Side-chain changes in a minibinder against an AraC-family transcriptional regulator

A protein surface that mixes nonpolar and polar groups poses two problems for a binder: the former must be covered by a complementary shape, and the latter need partners to replace the water they lose. The target here, an AraC-family transcriptional regulator from Bacillota (possibly one domain of it), presents such a surface. All structures and changes in binding described here are computed predictions, and none has been measured.

Target sequence: MSVKTIENMVNWIEDNIMRNPTLTEMSNYVGYSPFYCSSKFHENVGVTFKQYISKRRLSLAAIKVKDTKVRFLDIALKYGFSSQEAFTRAFVATYGCTPNQYRKRLTNIQLYMKPNVFPVPQNETLSD

Starting binder, a helical protein of 64 residues: MREEIEALIRFAEAIGDEDTRDILRILRNARGVTKRELRTFLRIQALESESGRQLWEFFLRMQQ

In silico complex, binder last:
Amino acid sequence: MSVKTIENMVNWIEDNIMRNPTLTEMSNYVGYSPFYCSSKFHENVGVTFKQYISKRRLSLAAIKVKDTKVRFLDIALKYGFSSQEAFTRAFVATYGCTPNQYRKRLTNIQLYMKPNVFPVPQNETLSD
Amino acid sequence: MREEIEALIRFAEAIGDEDTRDILRILRNARGVTKRELRTFLRIQALESESGRQLWEFFLRMQQ
């Protein structure tokens, strides 16, 4: 599977992150079986399809926690958590503090960012 | 291999894992799926959810 196809999978997930993307939908988009996409995504991205979505949604929610005054319940529901309590548990498990603690103070947390799928080998003959 | 995938489909349905059931139905109809590829997929499901872990354990028992 090409680096471009892996990149297309990640970009499609990011474009659909808020619409409950499924492995089947992504696989149809890139033109491979769900089985092959699942395997190659895990191999090349380093986490499973569902783990990636969960990590990215939590990171996007954390940005909202820090950058807005939106209620934590509304953030939790927007980013796919069934309740504020579920959101708080996942947030604490991941970042070591509550959403409220994070909003109220300058705390460094490490957000899960969209990966660069692979560095392309440098070649002087390629157009930059 | 088809019988194993059909057993997995029935198990996924029984435990309510509709997403995995639907993917397994697609794989059942696909040409060239190997036992190794099926095993890898099921291991990934086990990392993702409790139902995936149950399905993985069911698969391992079928290998005995």
């Amino acid at each position: 599977m090409s680096v471009k196809t892996i990149e297309n999978m990640v970009n499609w997930i990011e474009d659909n992150i808020m619409r409950n993307p499924t492995l089947t939908e992504m696989s149809n988009y890139v033109g491979y079986s769900p089985f092959y996409c699942s395997s190659k995504f895990h191999e090349n991205v380093g986490v499973t399809f569902k783990q990636y979505i969960s990590k990215r949604r939590l990171s996007l929610a954390a940005i909202k926690v820090k950058d807005t005054k939106v209620r934590f319940l509304d953030i939790a529901l927007k980013y796919g958590f069934s309740s504020q309590e579920a959101f708080t548990r996942a947030f604490v498990a991941t970042y070591g503090c509550t959403p409220n603690q994070y909003r109220k103070r300058l705390t460094n947390i490490q957000l899960y960012m969209k990966p660069n799928v692979f560095p392309v080998p440098q070649n002087e003959t390629l157009s930059d | 291999m088809r019988e194993e995938i059909e057993a997995l489909i029935r198990f996924a349905e029984a435990i309510g894992d509709e997403d995995t059931r639907d993917i397994l139905r697609i794989l059942r109809n696909a040409r060239g799926v190997t036992k190794r590829e099926l095993r890898t997929f099921l291991r990934i499901q086990a990392l993702e959810s409790e139902s995936g872990r149950q399905l993985w354990e069911f698969f391992l028992r079928m290998q005995q």

Each trial mutates the best design so far and is compared with it. Residues belong to the binder unless identified as the target's.

Trial 1 puts serine in place of Ile26 in helix 2 and phenylalanine in place of Leu38 in helix 3. The starting design has no reliable placement on the target, so its residues have no assignable contacts. Predicted affinity is essentially unchanged. The placement stays uncertain, and the mutations are not kept.

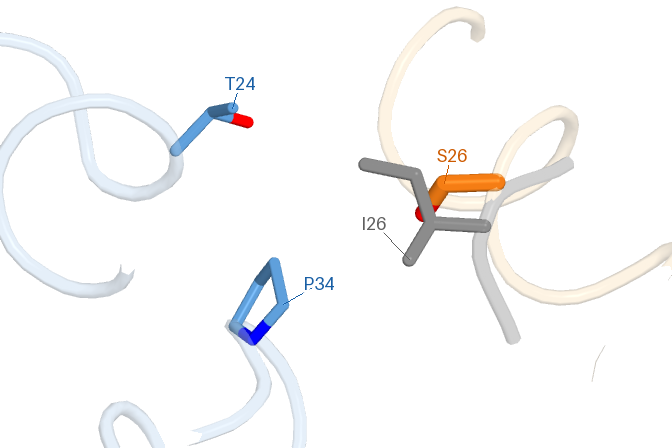
Serine in place of Ile26 near target Thr24 and Pro34, with the old side chain gray, the new one orange and target residues blue. Each close-up shows one of several predicted models, with close polar atoms joined by dashes; the text goes by what most predictions agree on, which may be fewer bonds.

Trial 2 introduces arginine in place of Ile23 in helix 2 and histidine in place of Leu47 in helix 3, exchanging two aliphatic side chains for polar ones. The variant is less likely to bind, by the model. It too lacks a dependable binding mode, so contacts cannot explain the decline.

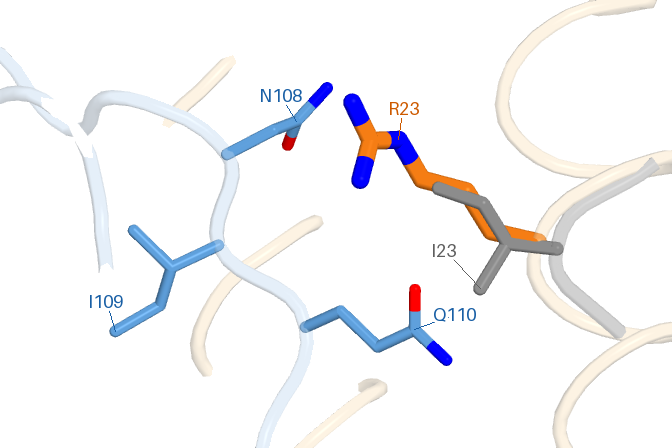
Arginine in place of Ile23, with the old binder laid onto the new pose near target Asn108, Ile109 and Gln110.

Trial 3 uses leucine in place of Asp19 in helix 2, removing a negative charge, and glutamine in place of Leu47. The pair is expected to reduce affinity. No trustworthy complex emerges to suggest why.

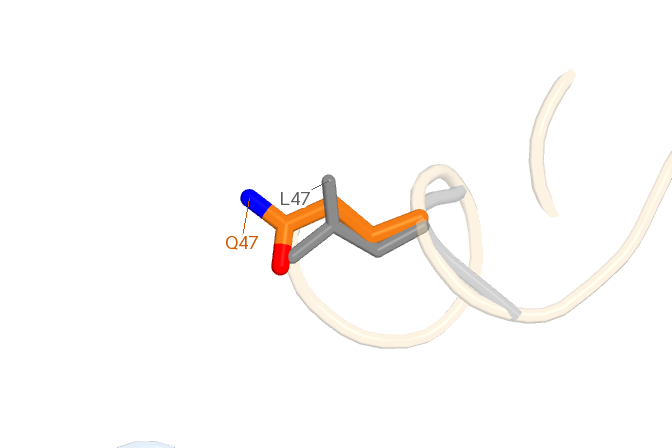
Glutamine in place of Leu47, with the old binder laid onto the new pose and no target residue close enough to draw.

Trial 4 places isoleucine in place of both Leu27 in helix 2 and Phe41 in helix 3, altering shape while keeping both positions nonpolar. Predicted affinity is lower. The binding geometry remains unresolved, and the starting design is still the best design so far.

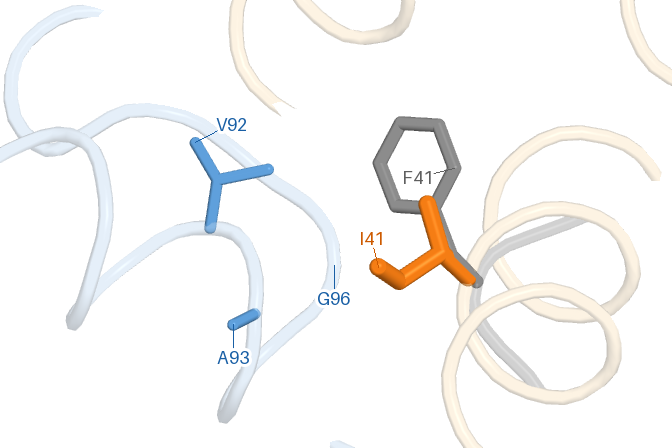
Isoleucine in place of Phe41, with the old binder laid onto the new pose near target Val92, Ala93 and Gly96.

Trial 5 changes neighbouring turns of helix 2, with valine in place of Ile23 and tyrosine in place of Ile26. By the model, this design is more likely to bind. A defined interface appears, in which both new residues rest against target Pro34. The proline ring plausibly offers a nonpolar surface to both the small branched side chain and the aromatic one, although their contributions cannot be separated. Both mutations are carried forward.

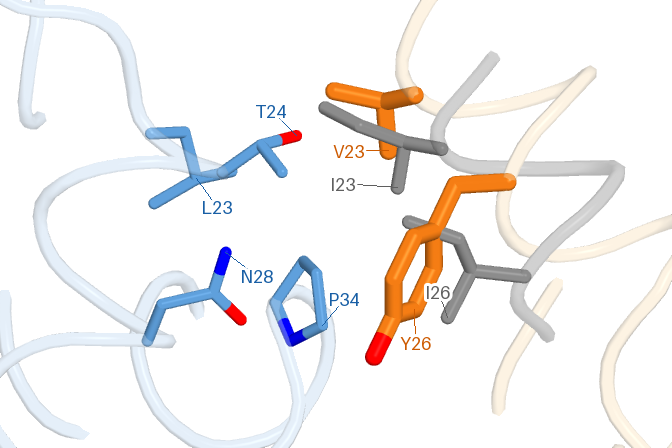
Valine in place of Ile23 and tyrosine in place of Ile26, with target Leu23, Thr24, Asn28 and Pro34.

Trial 6 puts glutamate in place of both Phe11 and Leu47. Phe11, in helix 1, has no persistent target contact, while Leu47 lies against target His42 and Thr48 and hydrogen bonds through its backbone to target Gln51. Predicted affinity is much higher. Glu47 preserves those contacts and adds a hydrogen bond to target His42, Val23 now reaches target Phe35, and Glu11 makes no lasting contact. Pairing a carboxylate with the imidazole is the likeliest explanation, though an indirect effect of position 11 is possible. Both glutamates are kept.

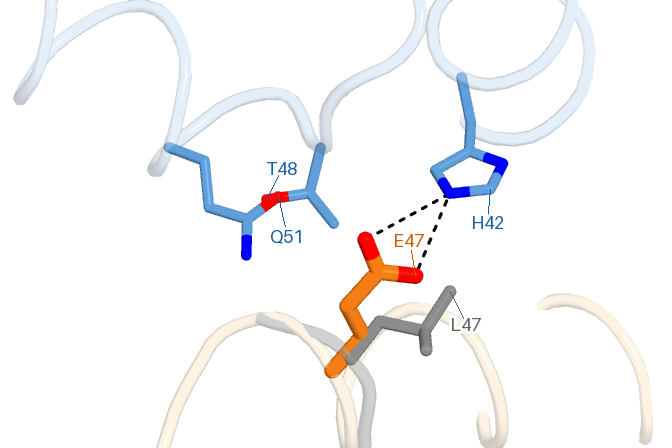
Glutamate in place of Leu47, with target His42, Thr48 and Gln51.

Trial 7 alters helix 3, with histidine in place of Gln45 and tryptophan in place of Glu48. Gln45 only grazes target Ser38, whereas Glu48 contacts target Thr48 and Lys50, hydrogen bonding to the threonine and to the lysine's backbone. The mutations are expected to reduce affinity sharply. The binder can no longer be placed reliably. A bulky indole probably cannot stand in for a hydrogen-bond-accepting carboxylate, although His45 may share responsibility.

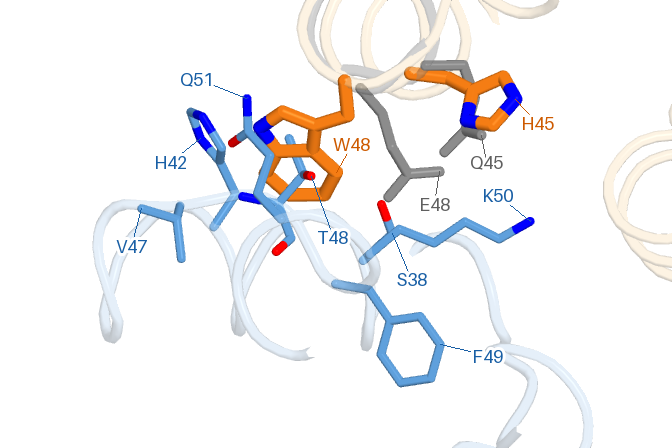
Tryptophan in place of Glu48 and histidine in place of Gln45, laid onto the earlier pose near target Ser38, His42, Thr48 and Lys50.

Trial 8 makes a single mutation, isoleucine in place of Tyr26, whose ring touches target Ser33 and Pro34. This return to the starting residue is expected to enhance affinity. Ile26 meets target Thr24, while Val23 gains target Leu23 and loses target Phe35. A compact aliphatic side chain may let helix 2 seat better, which also suggests that valine drove the gain in trial 5. Ile26 is retained.

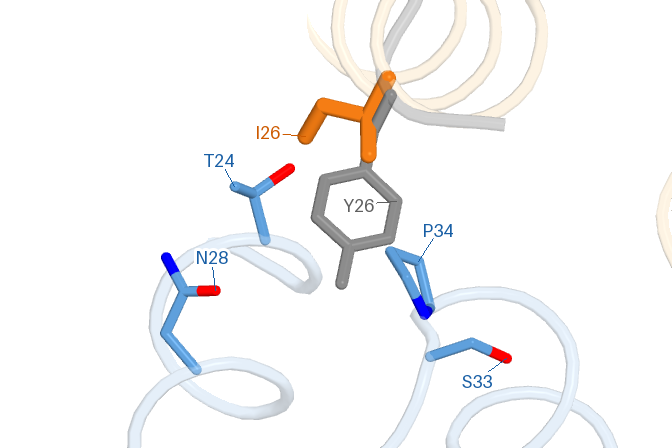
Isoleucine in place of Tyr26, with target Thr24, Asn28, Ser33 and Pro34.

Trial 9 has methionine in place of both Val23, which contacts target Leu23 and Pro34, and Leu27, which contacts target Phe35. The variant is far less likely to bind, by the model. Each methionine keeps its predecessor's partners, but Ile26 loses target Thr24, and Glu37 and Leu38 lose target Phe35. The longer side chains may hold their neighbours away from the surface.

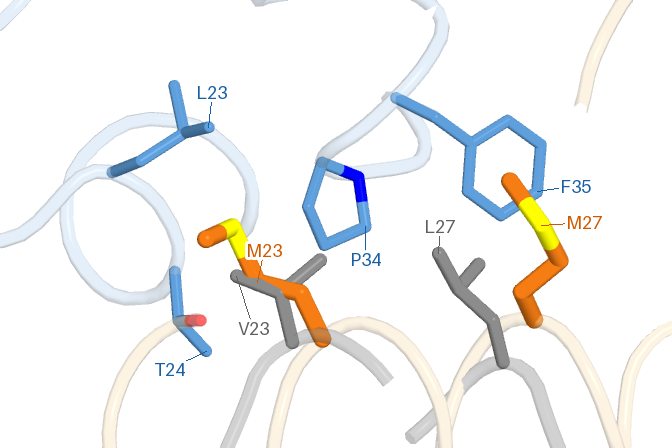
Methionine in place of Val23 and Leu27, with target Leu23, Thr24, Pro34 and Phe35.

Trial 10 introduces isoleucine in place of Asp19 and leucine in place of Glu48. Asp19 touches target Thr22 and forms a salt bridge with target Lys50, the residue whose backbone Glu48 engages. Predicted affinity is much lower, and no clear binding mode survives. Hydrocarbon side chains can make neither polar interaction, which probably accounts for the loss.

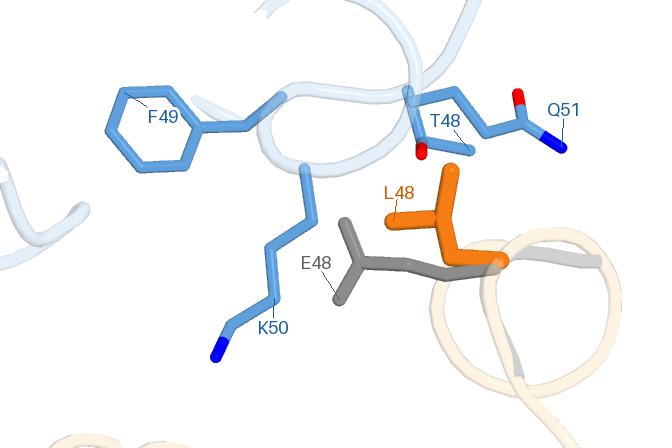
Leucine in place of Glu48, laid onto the earlier pose near target Thr48, Phe49, Lys50 and Gln51.

Trial 11 tests only glutamine in place of Glu48, putting a neutral amide where the carboxylate meets target Thr48 and Lys50. This is expected to reduce affinity greatly. The placement again becomes uncertain. Because the two residues are nearly the same size, the result points to the carboxylate itself, which offers two acceptor oxygens and a negative charge beside a lysine.

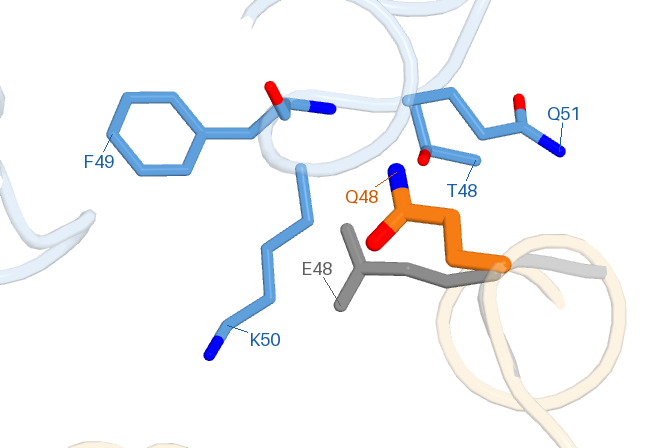
Glutamine in place of Glu48, laid onto the earlier pose near target Thr48, Phe49, Lys50 and Gln51.

Trial 12 combines alanine in place of Leu27, which lies on target Phe35, with leucine in place of Phe58, a helix 4 residue without a consistent target contact. Predicted affinity is higher. Ala27 still touches target Phe35, Val23 regains that ring and Glu37 loses it, while Leu58 finds no stable partner on the target. A methyl group may leave the ring more room against helix 2, but position 58 could also contribute indirectly. This becomes the best design so far.

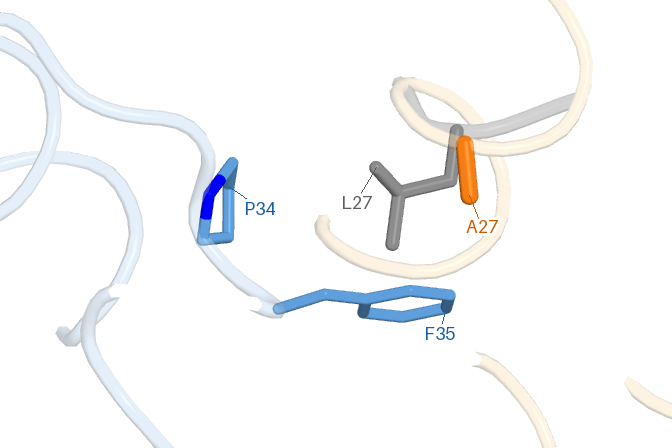
Alanine in place of Leu27, with target Pro34 and Phe35.

Trial 13 puts leucine in place of both Asp19, the salt-bridge partner of target Lys50, and Phe41, which sits against target Phe35 and Ser38. By the model, binding is much less likely. The variant has no well-defined position on the target. Loss of the ion pair, of the contact between aromatic rings, or of both could be responsible.

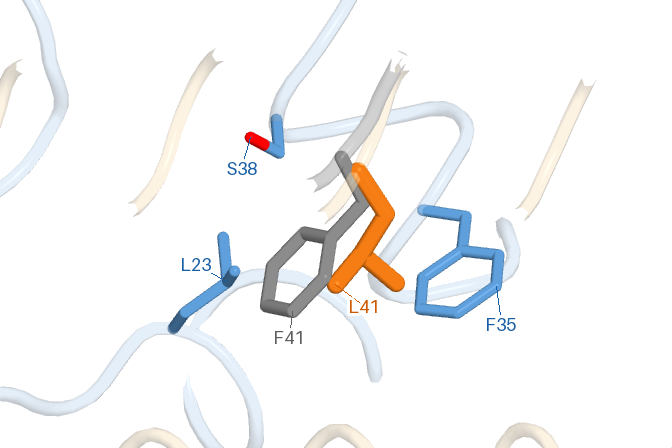
Leucine in place of Phe41, laid onto the earlier pose near target Leu23, Phe35 and Ser38.

Trial 14 uses serine in place of Phe41 and leucine in place of Glu47, the helix 3 residues that respectively cover target Phe35 and hydrogen bond to target His42. A large reduction in affinity is expected. New contacts cannot be assigned with confidence. Serine offers little nonpolar surface and a leucine side chain cannot hydrogen bond, so both ends of this contact strip probably suffer.

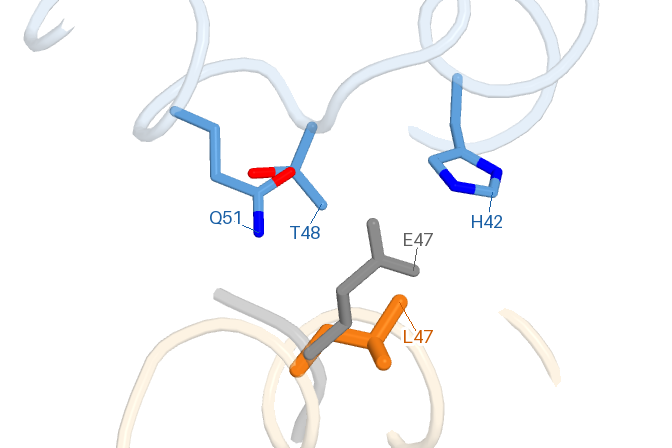
Leucine in place of Glu47, with target His42, Thr48 and Gln51.

Trial 15 introduces leucine in place of Val23 and phenylalanine in place of Ala27. Both old residues touch target Phe35, and Val23 also meets target Leu23 and Pro34. Predicted affinity is far lower. Phe27 and now Ile26 contact target Phe35, but binder Leu23 keeps only target Leu23 and Pro34. Ile26 loses target Thr24 and Pro34, and Asp19 loses target Thr22. As in trial 9, longer side chains appear to displace helix 2.

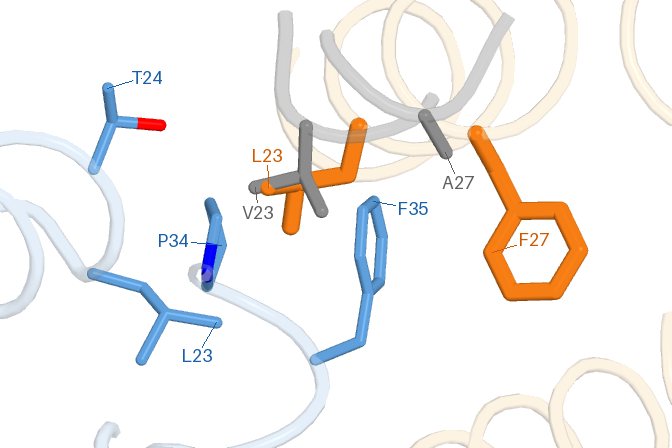
Leucine in place of Val23 and phenylalanine in place of Ala27, with target Leu23, Thr24, Pro34 and Phe35.

Trial 16 has phenylalanine in place of Leu38, which contacts target Phe35, and aspartate in place of Glu47, which engages target His42, Thr48 and Gln51. The design is much less likely to bind, by the model. Phe38 only brushes target Phe35, and Asp47 retains just its backbone hydrogen bond to target Gln51. Val23 and Ile26 also lose target Leu23 and Thr24, respectively. Aspartate keeps the charge but seems one methylene too short to reach the histidine, and the ring at position 38 may add to the poor fit.

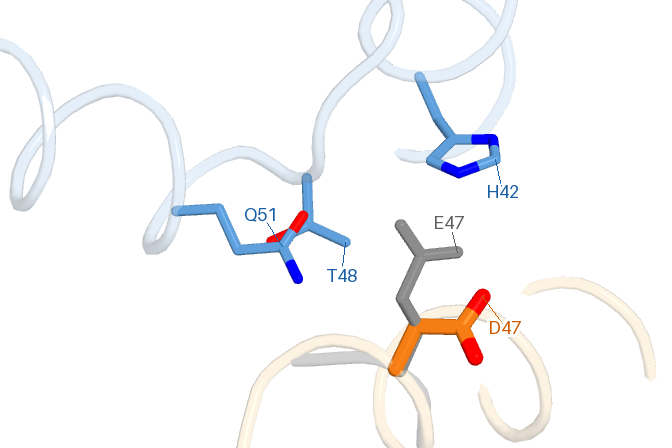
Aspartate in place of Glu47, with target His42, Thr48 and Gln51.

Trial 17 puts tryptophan in place of Asp19 and leucine in place of Glu47, the partners of target Lys50 and His42. Together they are expected to reduce affinity markedly. No reliable complex is obtained, plausibly because added nonpolar surface cannot compensate for a lost salt bridge and hydrogen bond.

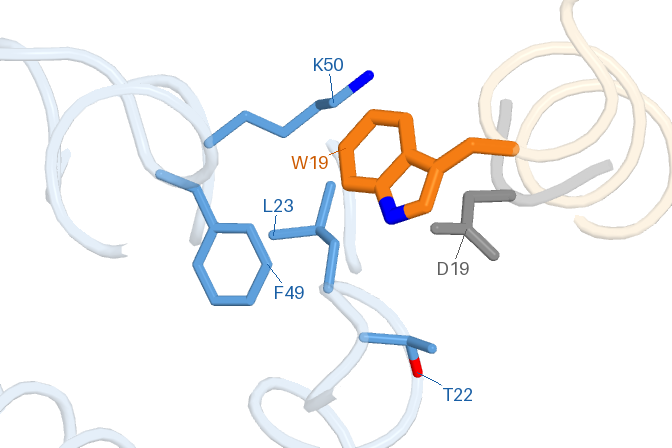
Tryptophan in place of Asp19, with target Thr22, Leu23, Phe49 and Lys50.

Trial 18 combines alanine in place of Asp19, beside target Thr22 and Lys50, with lysine in place of Leu24, a helix 2 residue that touches target Phe35. Predicted affinity is much lower, and the binding geometry is left undetermined. Alanine removes the ion pair and lysine brings a charge to a nonpolar contact, so either could explain the result.

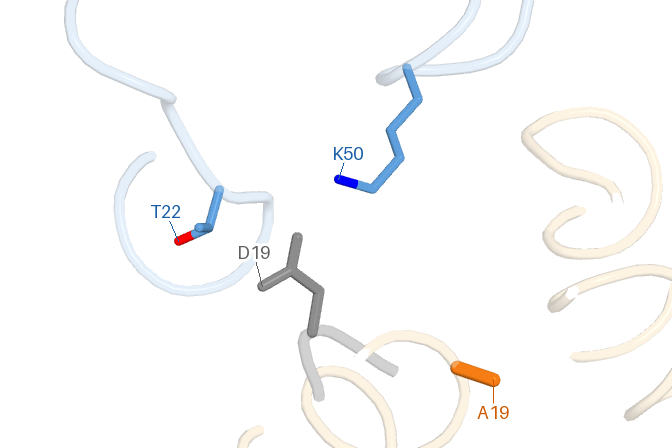
Alanine in place of Asp19, laid onto the earlier pose near target Thr22 and Lys50.

The best design overall is that of trial 12. It carries glutamate in place of Phe11 and Leu47, valine in place of Ile23, alanine in place of Leu27 and leucine in place of Phe58. Its interface is modelled with confidence, and its predicted affinity is far higher than that of the start.

Final sequence: MREEIEALIREAEAIGDEDTRDVLRIARNARGVTKRELRTFLRIQAEESESGRQLWELFLRMQQ

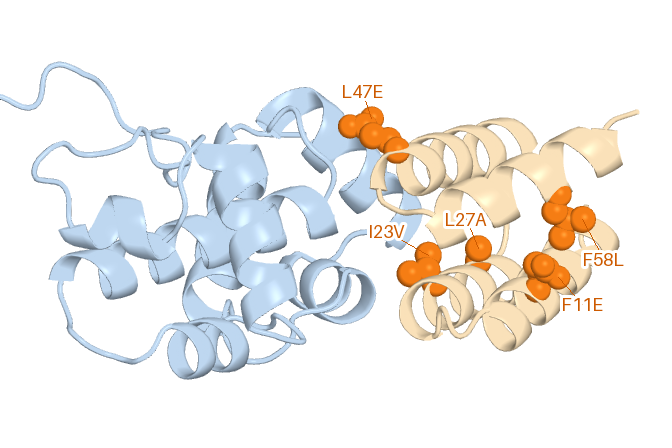
The final complex, with the target pale blue, the binder pale orange and side chains that differ from the start as orange spheres.

The predictions favor a binder that fits nonpolar side chains closely around target Pro34 and Phe35. Val23, Leu24, Ala27, Leu38, Phe41 and the loop residue Val33 surround the phenylalanine, Ile26 covers target Thr24 and Pro34, and Ile44 extends the interface to target Ser39, His42 and Thr48. The preferred combination is small residues at positions 23 and 27, aliphatic ones at 24, 26 and 38, and an aromatic ring at 41. Beside this patch the predictions favor three carboxylates: Asp19 for target Lys50, Glu47 for target His42, and Glu48 for target Thr48 and the backbone of target Lys50. They disfavor lengthening positions 23 and 27, shortening Glu47, and neutralizing any of these acids, even with an amide of similar size. Only the preferences at positions 26 and 48 rest on single mutations; the others are inferred from paired changes and modelled contacts.